# Shaping a minibinder against a DUF4352 protein

A phenylalanine on a loop marked this binding site, sharing it with strand residues and a scattering of charged side chains. The target was a DUF4352 domain-containing protein from Phyllobacteriaceae, and the binder was a helical miniprotein of 91 residues.

Target sequence: MAAQDVAIARDAALTAGYAFSDALGGFRITAMSGLGTRTDPIRLDQQVFSATPSTLVIRATKPINPFAHPKTHATGTLHFDITISNASGLPWTGAEFELQELLGKASVYGDGLSFDQRRTGNYQTVSDRFSDSRQDFEPYDRILFHEGFVDPGETVSFRFLITDLTPAPLFYIQFDPRIPAS

Starting binder: QDEDEEDEEKEERLKKLRKNLKEALELLKEFKKQAHKMDPDDREEGFEILIYKIVKYIFLIEAVENGSDDYDGFEERQQEYYEELLRLFRR

Computed backbone of the complex, before any changes:
């Protein structure tokens, strides 16, 4: 909400030991904060301009150590709370997130980097406008949020957890909204 | 012919899963050595994540070997095993 926040969003050298970038286009990061912990998730506010896929770049900016703390290291465990404004001009009936270690190629669940799939505990994969989600895309790391609707001009939030116990220094999250068939 | 390609894909996937399971087990060993240095909440979460991945790899390997990951009681058995391992490794 300050000029400094906007500048950080453009080239974001952020807390949690990572930088988050909208340099690949199709969306703009408008705010970012948080250590990536369960109680202080990375809060990413975005504006998405198209119903075609857009890709967030995530790069470690601190030494990698999965056993350290996000104030000092890139730990590979990242809680996200992403809020997206639908500026695409089309309504969304679903939203898919895909993890990628190589740009344009889905991460395989067994390669370390993954969306957390636990169904119990004090954390959930949820959205405020999609009432259901599924992650049964073996072997690929994807979450599809569905059973909901986001009109142009509305916002939607998503909460999920990314884990990598052998943390990669660079990875990507693709966002791919679904539009009505007709 | 098509069977040979499916067998090769199956074996390649099993090799990756077994490698990842081995790495996760080694990470669990290292985690136990370093856990006392971690913030308690981070330690608990990291432990839960690591045990879940180990259990998931074990069950994925079973599913690939059997040619099916959609048989009766699979998810329930996975969850029960996960909860049992958490109890055993939490001290």
């Amino acid at each position: 909400m300050a000029a400094q926040d906007v500048a950080i969003a453009r080239d974001a050298a952020l807390t949690a030991g990572y930088a988050f970038s909208d340099a690949l286009g199709g969306f703009r990061i408008t705010a970012m904060s948080g250590l990536g912990t369960r109680t202080d998730p990375i809060r990413l506010d975005q504006q998405v301009f198209s119903a075609t896929p857009s890709t967030l770049v995530i790069r470690a900016t601190k030494p990698i150590n999965p056993f350290a703390h996000p104030k000092t290291h890139a730990t590979g465990t990242l809680h996200f709370d992403i809020t997206i404004s639908n500026a695409s001009g089309l309504p969304w009936t679903g939203a898919e997130f895909e993890l990628q270690e190589l740009l344009g190629k889905a991460s395989v669940y067994g390669d370390g980097l993954s969306f957390d799939q636990r169904r119990t505990g004090n954390y959930q994969t949820v959205s405020d406008r999609f009432s259901d989600s599924r992650q049964d895309f073996e072997p690929y790391d994807r979450i599809l949020f569905h059973e909901g609707f986001v009109d142009p001009g509305e916002t939607v939030s998503f909460r999920f957890l990314i884990t990598d116990l052998t943390p990669a220094p660079l990875f990507y999250i693709q966002f791919d909204p679904r539009i009505p068939a007709s | 012919q098509d069977e040979d390609e499916e067998d090769e894909e199956k074996e390649e996937r099993l090799k990756k899963l077994r490698k990842n399971l081995k790495e996760a087990l080694e990470l669990l060993k290292e985690f136990k050595k370093q856990a006392h240095k971690m913030d308690p909440d981070d330690r608990e979460e990291g432990f839960e994540i690591l045990i879940y991945k180990i259990v998931k790899y074990i069950f994925l390997i079973e599913a690939v070997e059997n040619g099916s990951d959609d048989y009766d009681g699979f998810e329930e058995r996975q969850q029960e095993y996960y909860e049992e391992l958490l109890r055993l490794f939490r001290r």

At the outset, the binder's first helix lay against target F67, G110 and L165, while its second reached target H79, Y109, R118 and T163, among others. All structures and changes in binding described here were computed, not measured in a laboratory.

## Design 1: L27->M

Swapping in L27->M left the binder with about the same predicted affinity. On helix 1, leucine had touched target L165, and the longer methionine also reached P66 and F67. Helix 2 lost contacts with target Y109 and G110, perhaps offsetting that gain. The change was not kept.

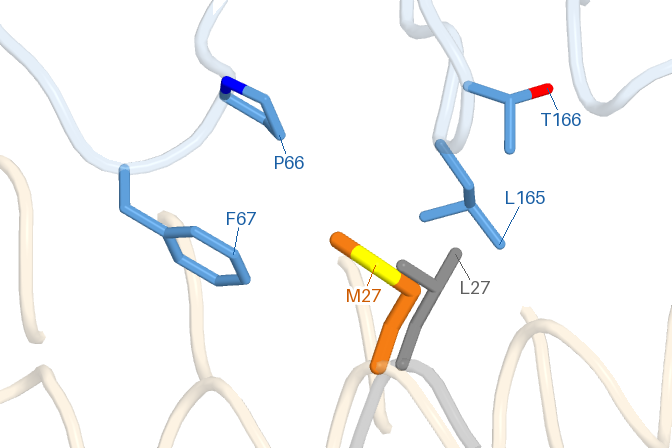
Binder L27->M near target P66, F67 and L165, with the old side chain gray, the new one orange and target residues blue. In every panel, a dashed line is a polar contact in that particular model; a bond that most other predictions lack is treated as absent in the text.

## Design 2: E45->L

On this prediction, E45->L made binding weaker. The helix 2 glutamate had hydrogen-bonded to target H79. Leucine still rested against the histidine and added target L161, but could form no such bond. The polar contact was apparently worth more, and glutamate stayed.

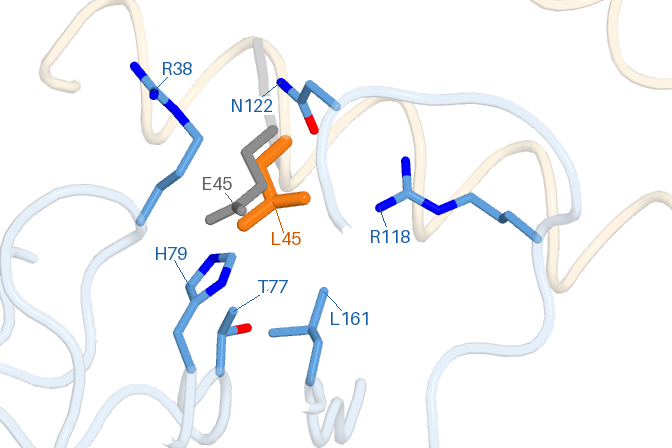
Binder E45->L beside target H79 and L161.

## Design 3: K53->P

Once K53->P was introduced, the modelled interaction weakened. Lysine had hydrogen-bonded to target S114, T163 and the G112 backbone; proline kept only the contact with target L165. Proline also lacks a backbone amide hydrogen, so strain in helix 2 could explain the loss as readily as the missing bonds. It was discarded.

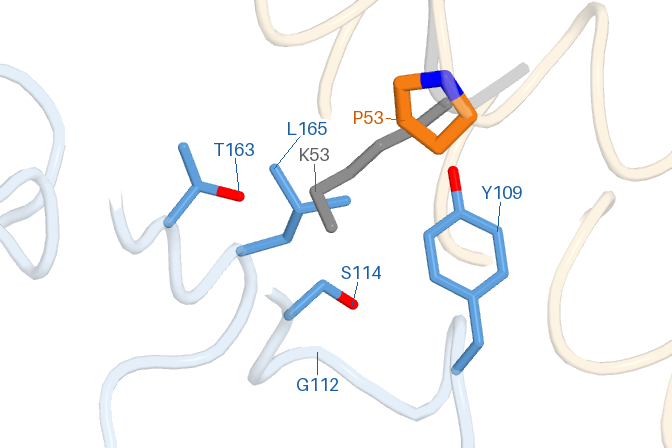
Binder K53->P near target G112, S114, T163 and L165.

## Design 4: N20->D and M38->A

With N20->D and M38->A, predicted affinity decreased. On helix 1, asparagine had donated a hydrogen bond to the target's G110 backbone. Aspartate lost it and put a negative charge near target D111, a likely penalty. The loop alanine also gave up a faint contact with target F67. Neither change was kept.

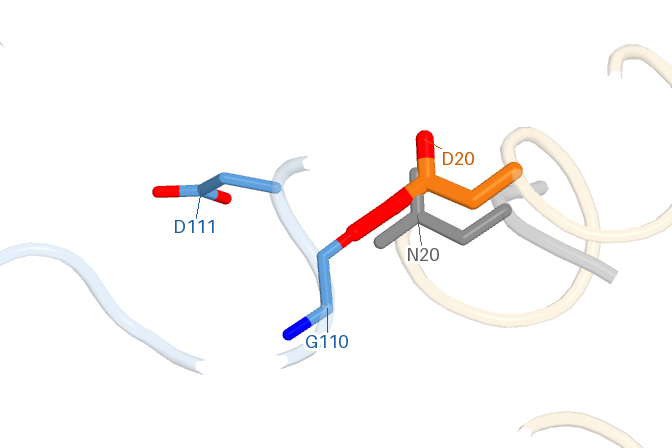
Binder N20->D beside target G110 and D111.

## Design 5: E48->R and K53->R

Swapping E48->R and K53->R into helix 2 gave a weaker predicted binder. Position 48 traded its salt bridge with target R118 for contact with T120. Arginine at 53 kept the bonds to target G112 and T163 but not S114. The charge reversal was a plausible cause, though either change could have contributed, and both were dropped.

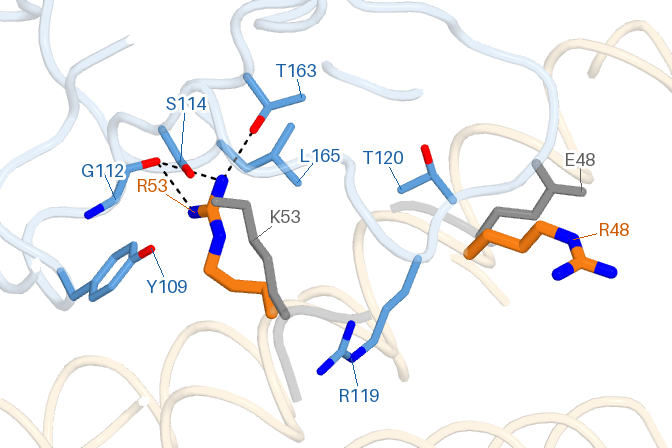
Binder K53->R and E48->R among target G112, S114, T120 and T163.

## Design 6: E30->D and M38->K

By the prediction, E30->D and M38->K made little difference to binding. The shorter aspartate on helix 1 lost target F67, while the loop lysine lay against that ring and hydrogen-bonded to the target backbone at P66 and A68. These effects may have cancelled, and the starting sequence stood.

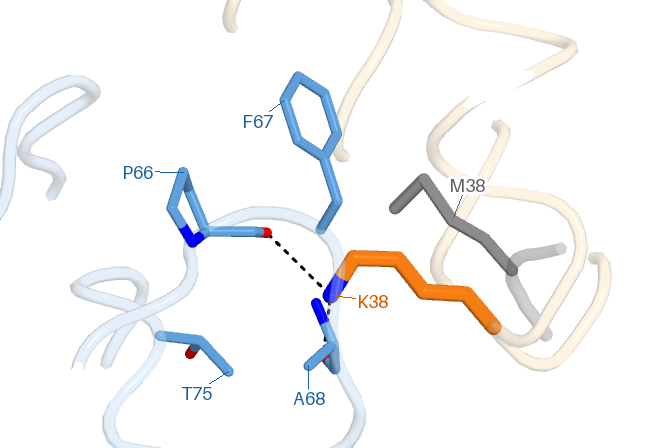
Binder M38->K near target P66, F67 and A68.

## Design 7: N20->H, D42->Y, Q79->F and Y82->V

Once N20->H, D42->Y, Q79->F and Y82->V were introduced, the computed interaction weakened. Histidine preserved the bond to target G110, and the new helix 2 tyrosine bonded to target T75. On helix 3, position 79 still only grazed the target, and position 82 lost its marginal contacts. The contacts did not explain the decline, and the set was discarded.

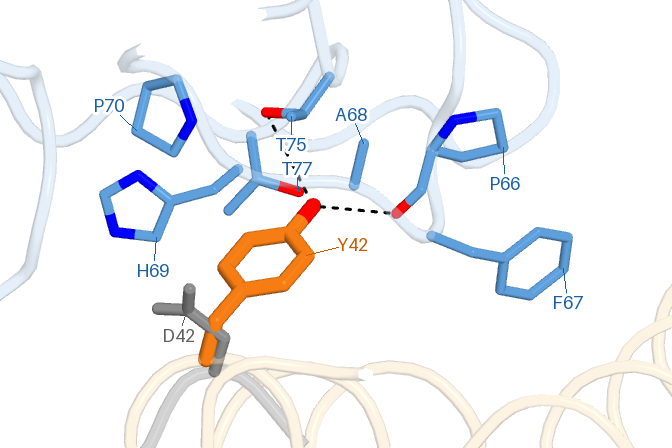
Binder D42->Y near target H69 and T75.

## Design 8: L27->N, Q34->E, D42->M and Y52->F

With L27->N, Q34->E, D42->M and Y52->F, expected affinity roughly stayed put. Asparagine largely withdrew from target L165, whereas methionine settled against target H69 and P70, possibly compensating. Position 34 retained target F67, and position 52 retained target Q117 and R118. None of these changes went forward.

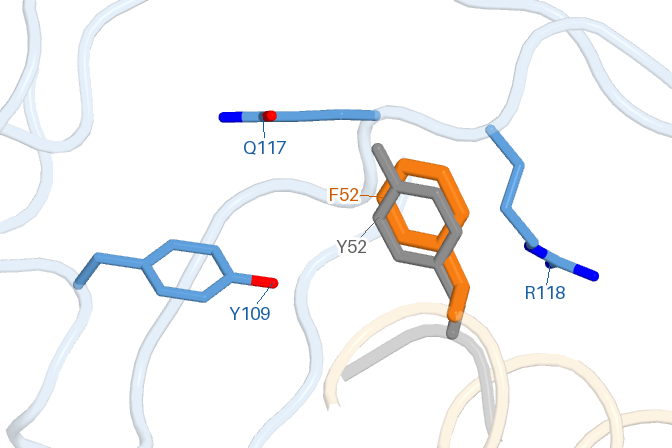
Binder Y52->F beside target Y109, Q117 and R118.

## Design 9: F31->L and A35->G

Swapping F31->L and A35->G into helix 1 produced a stronger predicted binder. Leucine still met target F67, and position 35 had no lasting contact before or after. Binder A24 and Y57 gained target L165, while binder L50 lost it and Q34 left target F67. The smaller side chains may have let the helices settle differently. This became the best design so far.

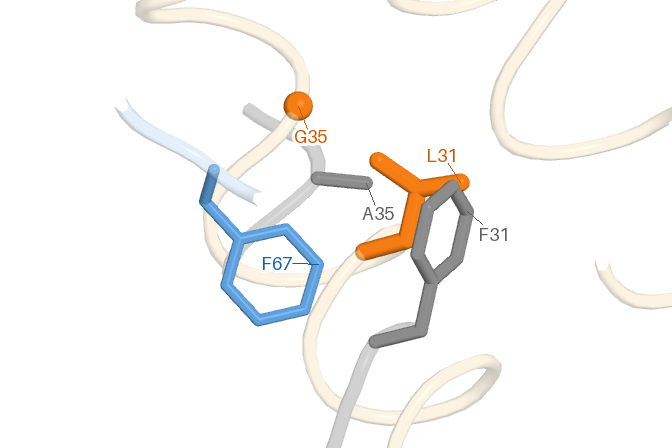
Binder F31->L and A35->G with target F67.

## Design 10: R13->M, L17->F, E48->Q and K56->R

On this prediction, R13->M, L17->F, E48->Q and K56->R made binding weaker than in design 9. Neither new helix 1 residue held the target, although L17 had touched target G110. Position 48 exchanged a salt bridge, here with target R38, for a hydrogen bond to target R118. Arginine at 56 kept a bridge to target E138 but lost Y109 and Q117. Several losses probably added up, and the changes were dropped.

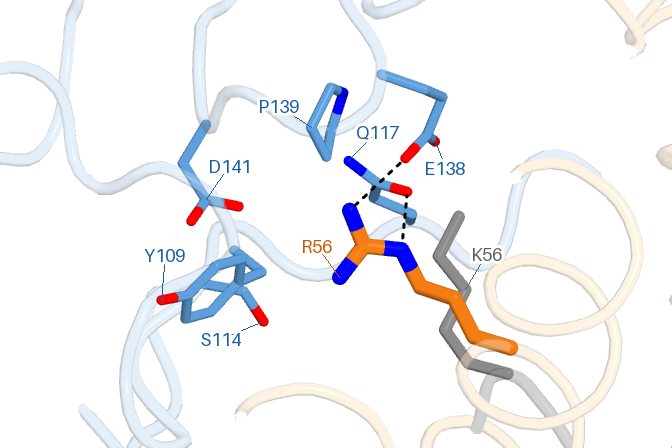
Binder K56->R among target Y109, Q117 and E138.

## Design 11: Y52->F

Once Y52->F was introduced alone, the modelled interaction persisted essentially unaltered. This helix 2 ring lost its hydrogen bond to the target's Q117 backbone and its contact with D116, yet lay against target Q117 and R118. The hydroxyl therefore seemed dispensable. Design 9 remained the best design so far.

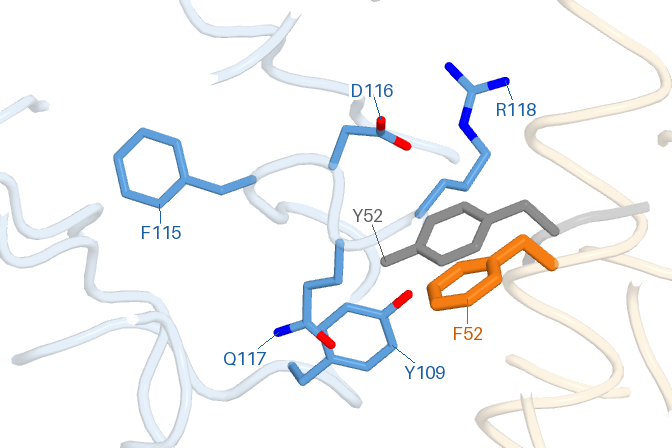
Binder Y52->F near target D116, Q117 and R118.

## Design 12: G46->L, Y52->F, A63->M and Y71->W

With G46->L, Y52->F, A63->M and Y71->W, predicted affinity increased. Where glycine on helix 2 had made no stable contact, leucine reached the nonpolar target residues P66, F67 and L165. On helix 3, tyrosine had touched target E138, and the broader tryptophan also covered Y109 and F137.

Position 63 stayed clear of the target, and Y52->F had been neutral alone. Added burial at 46 and 71 was thus the likeliest explanation, though neither was tested separately. All four changes were carried forward.

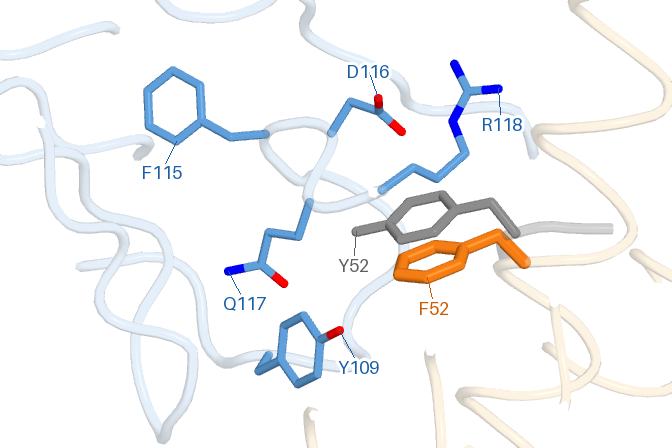
Binder Y52->F with target Y109, D116, Q117 and R118.

## Design 13: L27->M, E45->W, L46->F and E48->M

Swapping in L27->M, E45->W, L46->F and E48->M left a far weaker predicted binder than design 12. Replacing the glutamates removed both the hydrogen bond to target H79 and the salt bridge to target R118, probably a heavy cost. Phenylalanine at 46 kept leucine's partners, while methionine at 27 shifted from target L165 toward P66. The set was rejected.

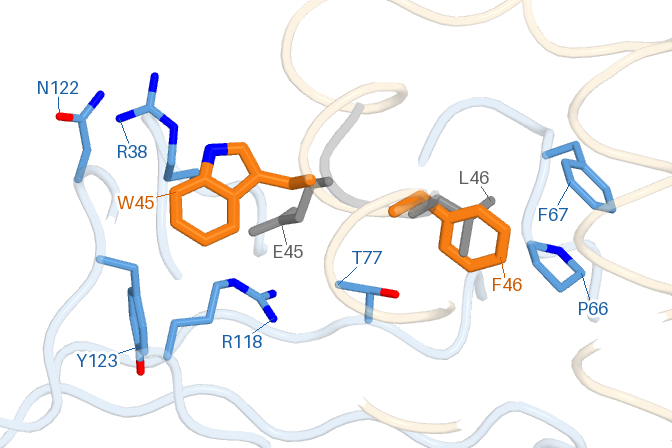
Binder E45->W and L46->F among target R38, P66, F67 and R118.

## Design 14: K53->A

By the prediction, K53->A made binding stronger. Alanine gave up the hydrogen bonds to target G112, S114 and T163 and merely brushed L165, so the local contacts did not explain the gain. Possibly those bonds had not repaid the cost of stripping water from a charged lysine. Alanine would avoid that cost while, unlike proline, supporting the helix. This became the best design so far.

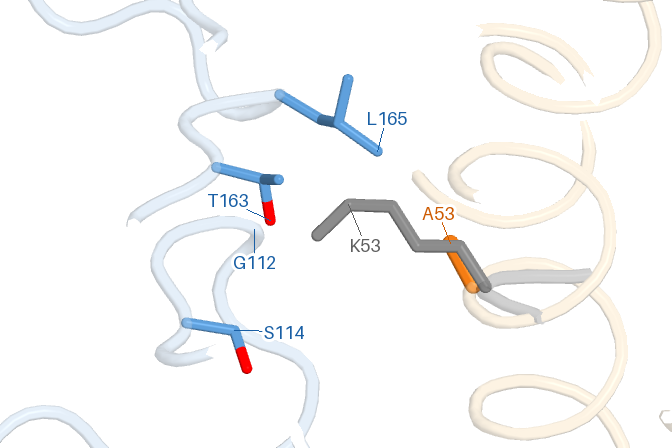
Binder K53->A near target G112, S114, T163 and L165.

## Design 15: L31->K, E45->Q, L46->H and E48->K

Once L31->K, E45->Q, L46->H and E48->K were introduced, the computed interaction weakened sharply. Glutamine still bonded to target H79, but lysine at 48 lost the bridge to target R118. Polar side chains also replaced two leucines against target F67. Both the reversed charge and the poorer nonpolar match probably hurt, and nothing was kept.

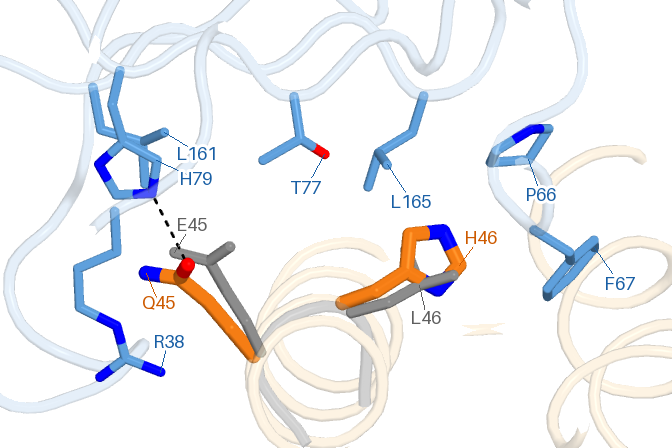
Binder E45->Q and L46->H near target P66, F67 and H79.

## Design 16: E75->R and Y82->F

With E75->R and Y82->F on helix 3, expected affinity stayed about level. Position 75 exchanged a salt bridge with target R119 for one with target E138, perhaps an even trade. Phenylalanine remained against target R118 without tyrosine's hydrogen bond. The pair was not adopted.

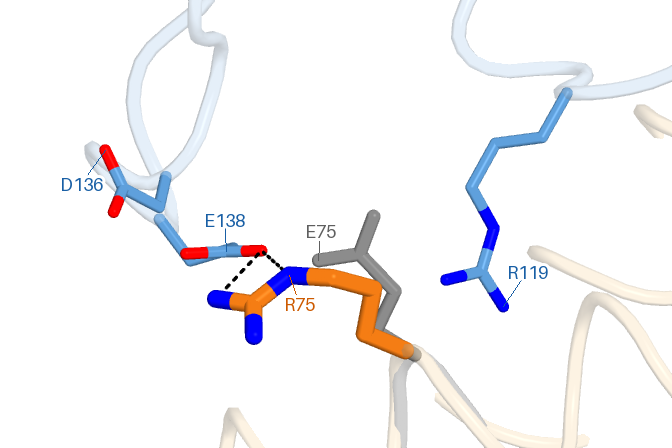
Binder E75->R near target R119, D136 and E138.

## What the target favored

Design 14 was the best overall, with a confidently modelled interface and far stronger predicted binding than the start. It carried F31->L, A35->G, G46->L, Y52->F, K53->A, A63->M and Y71->W.

Final binder: QDEDEEDEEKEERLKKLRKNLKEALELLKELKKQGHKMDPDDREELFEILIFAIVKYIFLIEMVENGSDDWDGFEERQQEYYEELLRLFRR

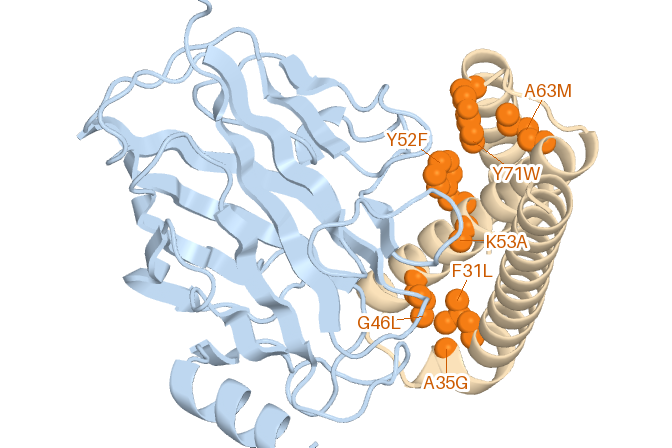
The final complex, with the target pale blue, the binder pale orange and side chains that differ from the start as orange spheres.

The predictions favored nonpolar cover for target F67, supplied by binder leucines at 27, 31 and 46. Target Y109 was met by binder L60, W71 and F74, although the tryptophan, like L31 and L46, arrived alongside other changes. Either tyrosine or phenylalanine suited binder position 52, against target R118, while position 53 did best with a small, helix-forming alanine.

The favored polar contacts joined binder E45 to target H79 and, on evidence from grouped changes only, binder E48 to target R118 and binder N20 to the target's G110 backbone. The predictions argued against proline at 53 and leucine at 45. Less directly, they discouraged removing the negative charge at 48, placing an acid beside target D111, or making binder positions 31 and 46 polar.